# Substitutions in a minibinder against a Morganellaceae bacteriophage protein

The starting design is an 84-residue helical minibinder that lays its first helix across strands and an adjoining loop of its target, a bacteriophage protein from Morganellaceae.

Target sequence: MLVEITLSPIPNQTTSFTIGTDLIDLTLESRLGNIFATVQKNGEYLVCNRICRNLSYICRWLVFVDIEGNTDPQYTGLGSRYKLVWNDEI

Starting design: QLTPEEVAKILFKLSIPPDSPAAKYKDELFDEFMKKMDENGVDLNAAESKSPETRKRYYEQLKEVLLEFAKEKGIEVDVSAFNQ

Computed backbone of the complex, before any changes:
């Protein structure tokens, strides 16, 4: 199932969401024109400060997609041009 | 949050390898892909169904149309997003 993770177009944010029985905590931080992700699953770190690239999975199932072009995510386009999606088993 | 068209678009973009010559023309190819989806009678709204079986059937239909489209265009596609 393809699920969009709701984001705001701001430089730094933390959000939580549930996939099945798992609680996912996501922190996005903008630094020098790049977005870095830290992801926790049920309190355990999956990745720390992972740079976000277009169409490159941050961790299993979680990926940014530029729906307007072929560029890496910028914070001003989060939630619109740059969709963060959880692609969980179809 | 995602519209049915956005679902199809995201899956289409995920299926095009980043190093493919086709990656440069994704928007044009997506428009043609959507025409083929319509020609095959695929109901885009099935992506929003509460029925897991209906959603699974939709993703299988999308994958089938994508593979046929890729063959007609002579492009390589990665369908791993559909086999999870």
């Amino acid at each position: 199932m393809l699920v969009e993770i709701t984001l705001s177009p701001i430089p730094n944010q933390t959000t939580s969401f549930t996939i099945g029985t798992d609680l996912i905590d996501l922190t996005l931080e903008s630094r020098l024109g790049n977005i870095f992700a830290t992801v926790q699953k049920n309190g355990e770190y999956l990745v720390c400060n992972r740079i976000c690239r277009n169409l490159s999975y941050i961790c299993r199932w979680l990926v940014f997609v530029d729906i307007e072009g072929n560029t890496d995510p910028q914070y001003t386009g989060l939630g619109s041009r740059y969709k963060l999606v959880w692609n969980d088993e179809i | 949050q995602l519209t049915p068209e956005e679902v199809a678009k995201i899956l289409f973009k995920l299926s095009i390898p980043p190093d493919s010559p086709a990656a440069k023309y994704k928007d044009e190819l997506f428009d043609e892909f959507m025409k083929k989806m319509d020609e095959n009678g695929v109901d885009l709204n099935a992506a929003e169904s509460k029925s897991p079986e209906t959603r699974k059937r939709y993703y299988e239909q999308l994958k089938e149309v994508l593979l046929e489209f890729a063959k007609e265009k002579g492009i390589e596609v990665d369908v791993s997003a559909f086999n999870q």

On binder helix 1, Val7, Ile10 and Leu14 cover a hydrophobic patch formed by target Leu2, Val63, Val65 and Val85. Binder Glu6 makes a salt bridge with target Lys83, while binder Lys9 and Lys13 hydrogen-bond to the target backbone at Ile67 and Gly69. Helix 4 and both ends of the binder add further contacts.

All structures and binding effects here are computed, not measured in a laboratory. Each mutant is built on, and compared with, the best design so far, called the baseline.

## I10L/A81S

When I10L/A81S is applied, predicted binding weakens sharply. In the baseline, binder Ile10 rests on target Leu2, Val65 and Val85, whereas binder Ala81 only grazes target Asn87 and Ile90. The mutant cannot be placed reliably on the target, and this pair alone does not show which substitution is responsible. Neither is kept.

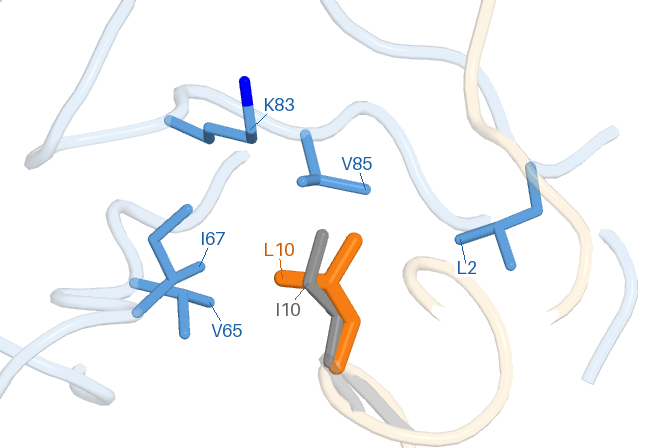
I10L beside target Leu2, Val65 and Val85, with the old side chain gray, the new one orange and target residues blue. These views use one predicted model apiece and draw its polar contacts as dashes; the discussion ignores those that don't recur across predictions.

## L14K

The model suggests that L14K leaves affinity far lower than before. Binder Leu14 lies against target Val63, and with lysine there no dependable binding arrangement emerges. Putting a charge against a hydrophobic strand is probably costly, and Leu14 stays.

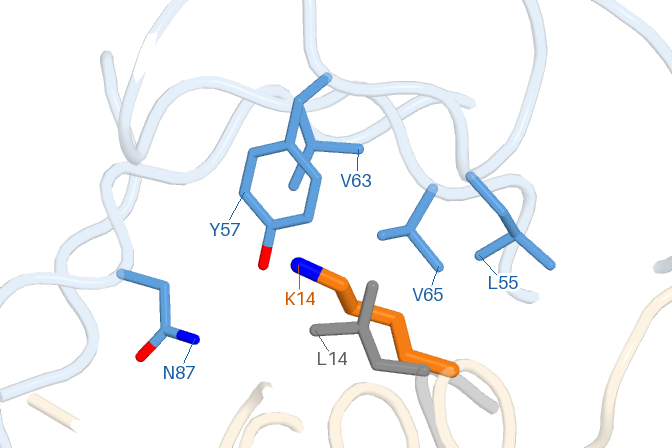
L14K, laid onto the earlier design's pose, near target Leu55, Val63 and Val65.

## I10L

Versus the baseline, I10L alone is predicted to bind worse. Leucine still meets target Val65 and Val85 but loses target Leu2, suggesting that isoleucine's branching suits this patch better. New contacts from binder Lys26 to target Asn70 and binder Tyr59 to target Glu89 do not compensate, so Ile10 remains.

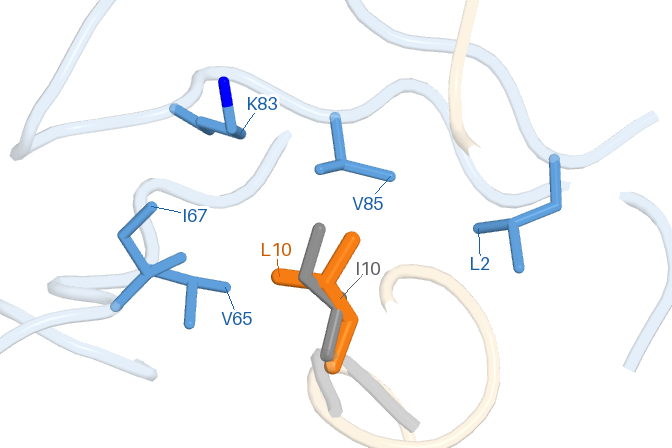
I10L among target Leu2, Val65, Ile67, Lys83 and Val85.

## K13F

With K13F, contact with the target is expected to strengthen. Binder Lys13 lies along target Val65, Asp66 and Ile67 and hydrogen-bonds to the Gly69 backbone. Phenylalanine gives up that bond and settles on Ile67, while Lys26 on binder helix 2 gains a hydrogen bond to target Asn70. A nonpolar ring plausibly suits the hydrophobic Ile67 better than lysine does. K13F enters the baseline.

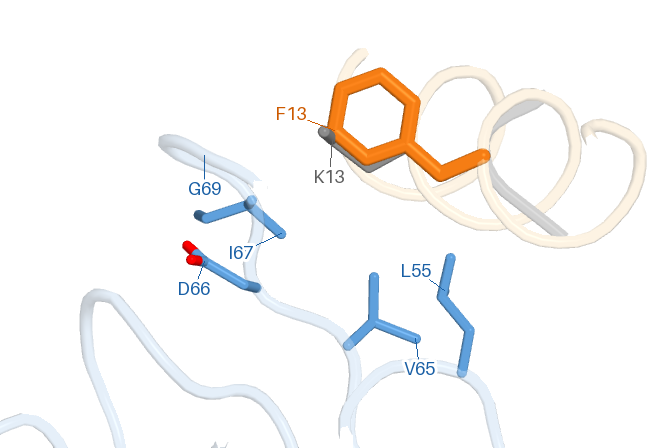
K13F beside target Val65, Asp66, Ile67 and Gly69.

## A23H

Modelling suggests that A23H leaves affinity about where it was. On binder helix 2, Ala23 just brushes target Asn70, and histidine makes fuller contact with it. Binder Arg55 meanwhile loses target Met1, so gain and loss may cancel. The substitution is not carried forward.

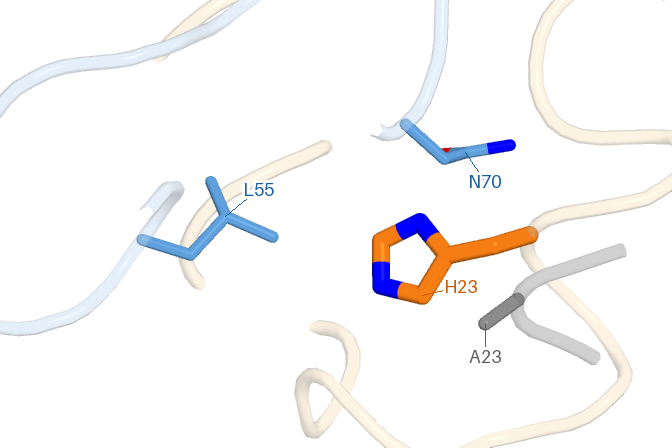
A23H near target Leu55 and Asn70.

## E6L

Compared with the baseline, E6L is predicted to bind worse. Binder Glu6 now sits only at the fringe of target Ile67 and Lys83. Leucine reaches Ile67, but binder Leu2 loses target Lys83 and binder Arg55 loses target Met1. Glutamate may supply useful attraction to Lys83 even without a steady salt bridge, and it is retained.

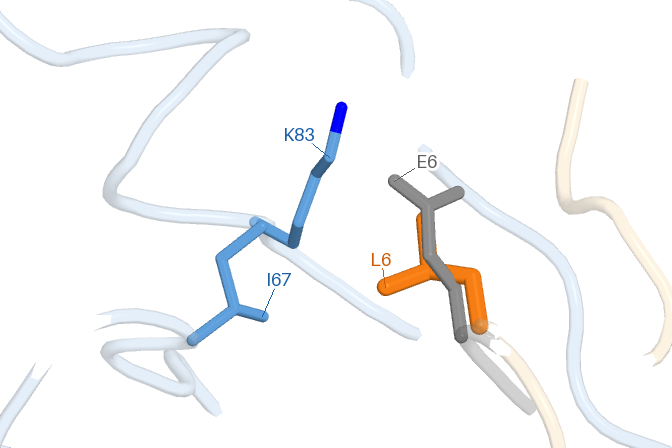
E6L near target Ile67 and Lys83.

## F13M

When F13M is applied, modelled binding weakens. Binder Phe13 presses on target Ile67, whereas methionine only skims target Leu55 and Val65. The flexible chain seems a poor replacement for a broad ring against the loop, so Phe13 stays.

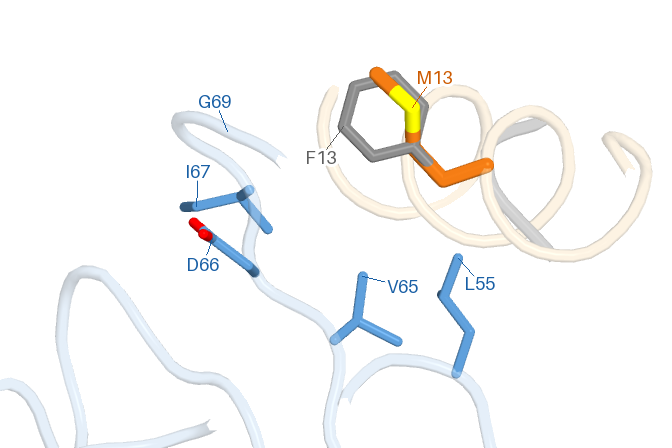
F13M beside target Leu55, Val65 and Ile67.

## L11W/K26L

The model puts affinity lower with L11W/K26L. At binder position 11, tryptophan keeps leucine's contact with target Leu2 and adds Asn87, and binder Phe13 gains target Leu55. Binder Leu26 still touches target Asn70 but lacks lysine's hydrogen bonds to it and to the Gly69 backbone. Those lost bonds are a plausible cause, though neither substitution is tested alone. Both are dropped.

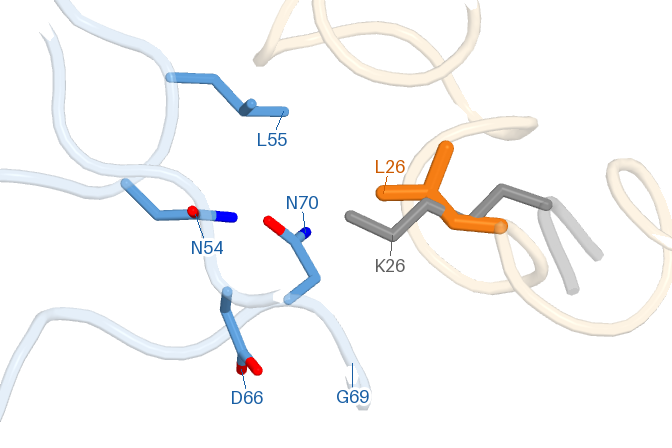
K26L near target Asp66, Gly69 and Asn70.

## D27I/L62H

Versus the baseline, D27I/L62H is predicted to bind better. Asp27 on binder helix 2 has no lasting target contact, while isoleucine rests against target Glu68. Removing a negative charge near that glutamate may also ease repulsion. Position 62, on binder helix 4, makes no stable target contact as either residue, but an indirect effect cannot be excluded. Both substitutions join the baseline.

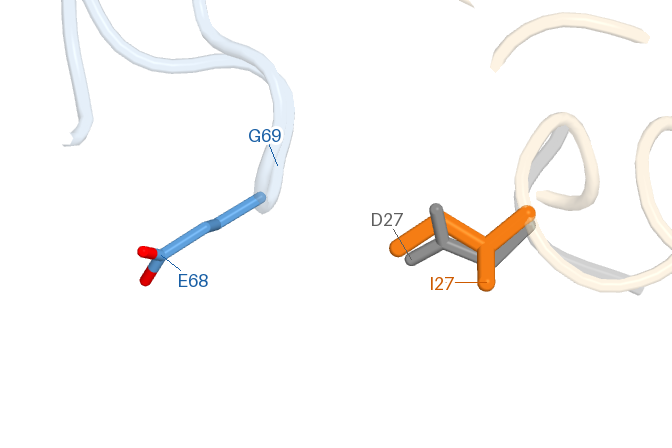
D27I near target Glu68 and Gly69.

## I10L

When I10L is applied to this baseline, binding is expected to weaken greatly. Binder Ile10 here reaches target Leu2, Val65, Ile67, Lys83 and Val85. Leucine loses Ile67 and Lys83, although binder Lys26 gains a hydrogen bond to the backbone of target Asp66. The lost contacts differ from the earlier case, but both point to side-chain shape. Ile10 is kept.

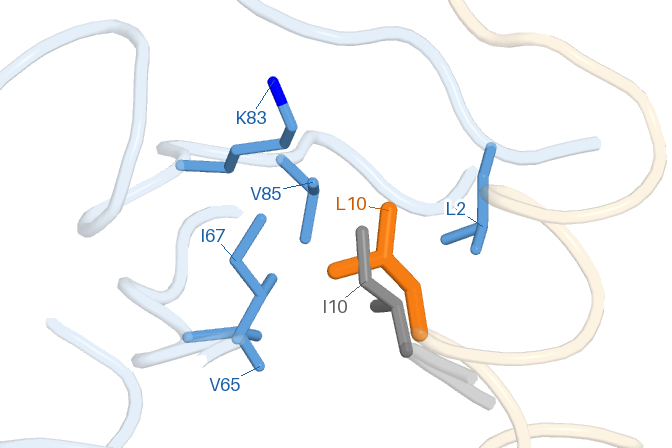
I10L with target Leu2, Val65, Ile67, Lys83 and Val85.

## F13V

The model suggests that F13V lowers affinity. Binder Phe13 now spans target Val65 and Ile67; valine keeps Val65 but trades Ile67 for target Leu55. Binder Leu2 also loses target Lys83. As with methionine, leaving Ile67 uncovered may be the cost, and the baseline is unchanged.

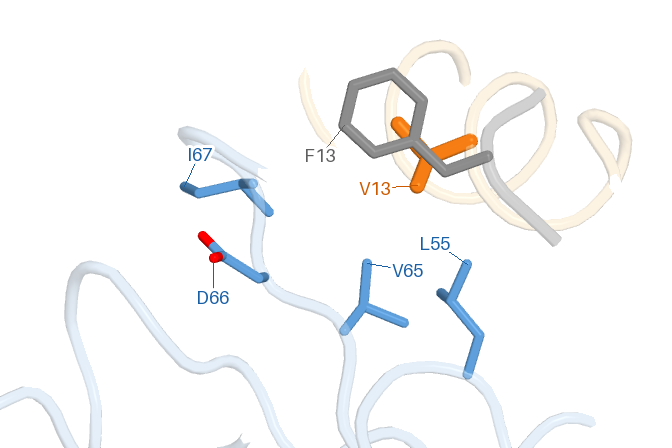
F13V beside target Leu55, Val65, Asp66 and Ile67.

## K26Y/A81K

Against the baseline, K26Y/A81K is predicted to bind far worse. Binder Lys26 hydrogen-bonds to target Gly69 and Asn70, while binder Ala81 is only marginally involved. The mutant has no trustworthy placement from which to read new contacts. Tyrosine may be unable to reproduce lysine's bonds, but A81K could also contribute. Neither is adopted.

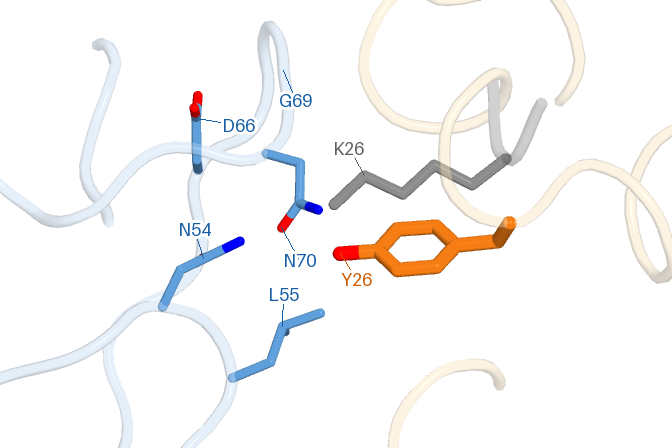
K26Y near target Asn54, Asp66, Gly69 and Asn70.

## K26E

With K26E, computed binding weakens severely. Glutamate forfeits the hydrogen bonds of binder Lys26 to target Gly69 and Asn70 and finds no lasting contact of its own. The backbone of binder Ala23 also loses its bond to Asn70. A carboxylate cannot donate to a backbone carbonyl, and target Asp66 and Glu68 may repel it. Lys26 stays.

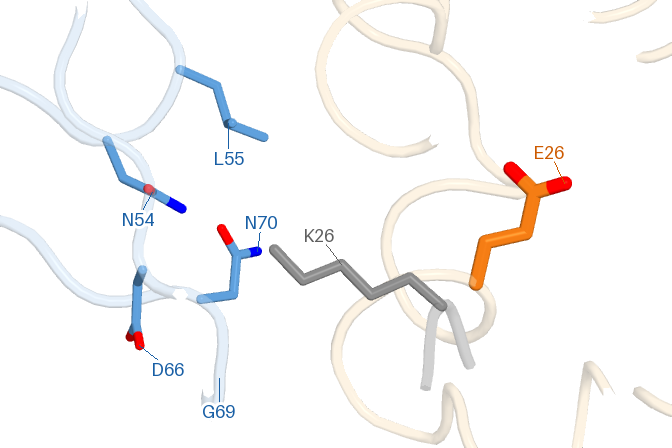
K26E near target Asp66, Gly69 and Asn70.

## L11F

The model suggests that L11F leaves affinity higher than before. On binder helix 1, phenylalanine preserves leucine's contact with target Leu2 and extends to target Asn87. The wider coverage apparently outweighs a lost hydrogen bond from binder Tyr59 to the backbone of target Leu2. Tryptophan reaches the same residues in L11W/K26L, where K26L may mask a benefit. L11F is carried forward.

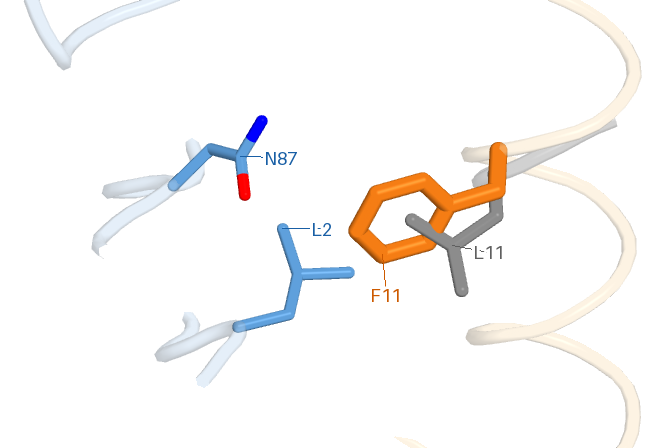
L11F beside target Leu2 and Asn87.

## L14I/K26D

Versus the baseline, L14I/K26D is predicted to bind much worse. Binder Leu14 sits on target Leu55 and Val63, whereas isoleucine makes only glancing contacts, and binder Asp26 loses lysine's hold on target Gly69 and Asn70. The whole binder shifts, its Phe13 leaving target Val65 and Ile67 for Leu55. The result resembles K26E, but the two substitutions' shares cannot be separated. Both are dropped.

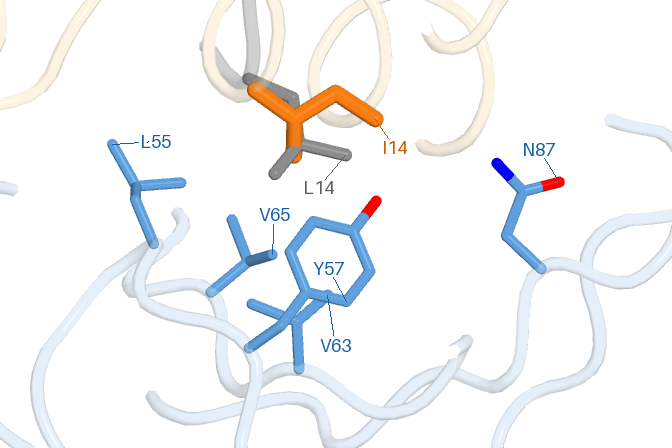
L14I among target Leu55, Tyr57, Val63, Val65 and Asn87.

## E6L

When E6L is applied to this baseline, predicted binding falls steeply. Binder Glu6 only lightly touches target Ile67 and Lys83, yet the mutant cannot be positioned with confidence. Lost charge attraction may again matter, but the contacts do not explain so large an effect. Glu6 remains.

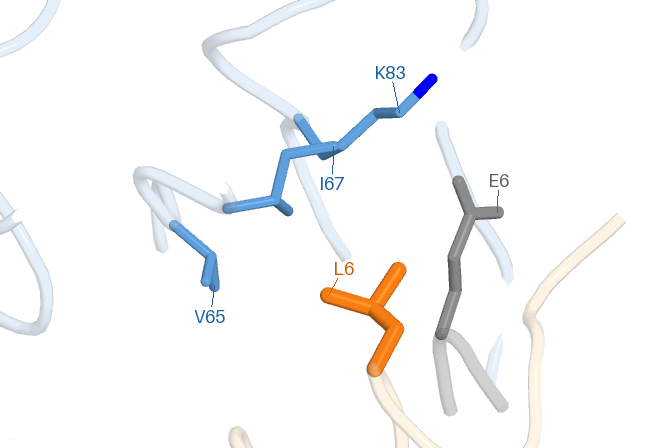
E6L near target Val65, Ile67 and Lys83.

## The final design and what the target wants

The best design of the series carries L11F/K13F/D27I/L62H. It is predicted to bind far better than the starting design, and its interface is modelled with confidence.

Final design: QLTPEEVAKIFFFLSIPPDSPAAKYKIELFDEFMKKMDENGVDLNAAESKSPETRKRYYEQHKEVLLEFAKEKGIEVDVSAFNQ

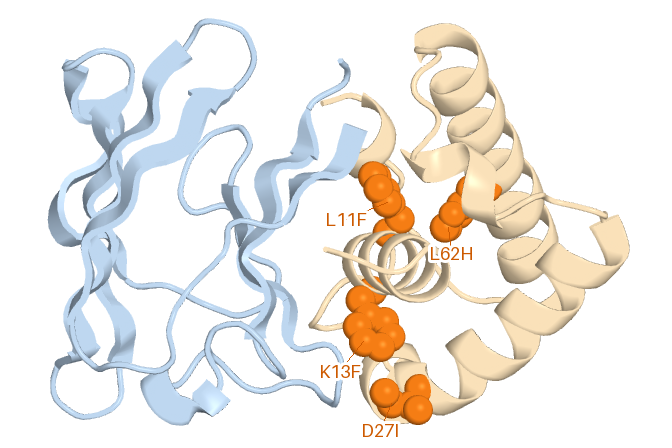
The whole final complex, with the target pale blue, the binder pale orange and the side chains of L11F/K13F/D27I/L62H as orange spheres.

The predictions favor a closely fitted hydrophobic face on binder helix 1. It has isoleucine at position 10 over target Leu2, Val65 and Val85, and leucine at 14 against target Leu55 and Val63. Phenylalanine is favored at 11, reaching target Leu2 and Asn87, and at 13, covering target Val65 and Ile67.

Beside this face, they favor lysine at binder position 26, donating hydrogen bonds to the target loop at Gly69 and Asn70, and glutamate at 6, near target Lys83. Binder Ile27 and His62 are supported only as a pair, and neither is among the final design's main contacts.

On the binder, the predictions argue against leucine at 6 or 10, lysine at 14, methionine or valine at 13, and a negative charge at 26. Every mutant that replaces Lys26 is predicted to bind worse, although only K26E tests that position alone.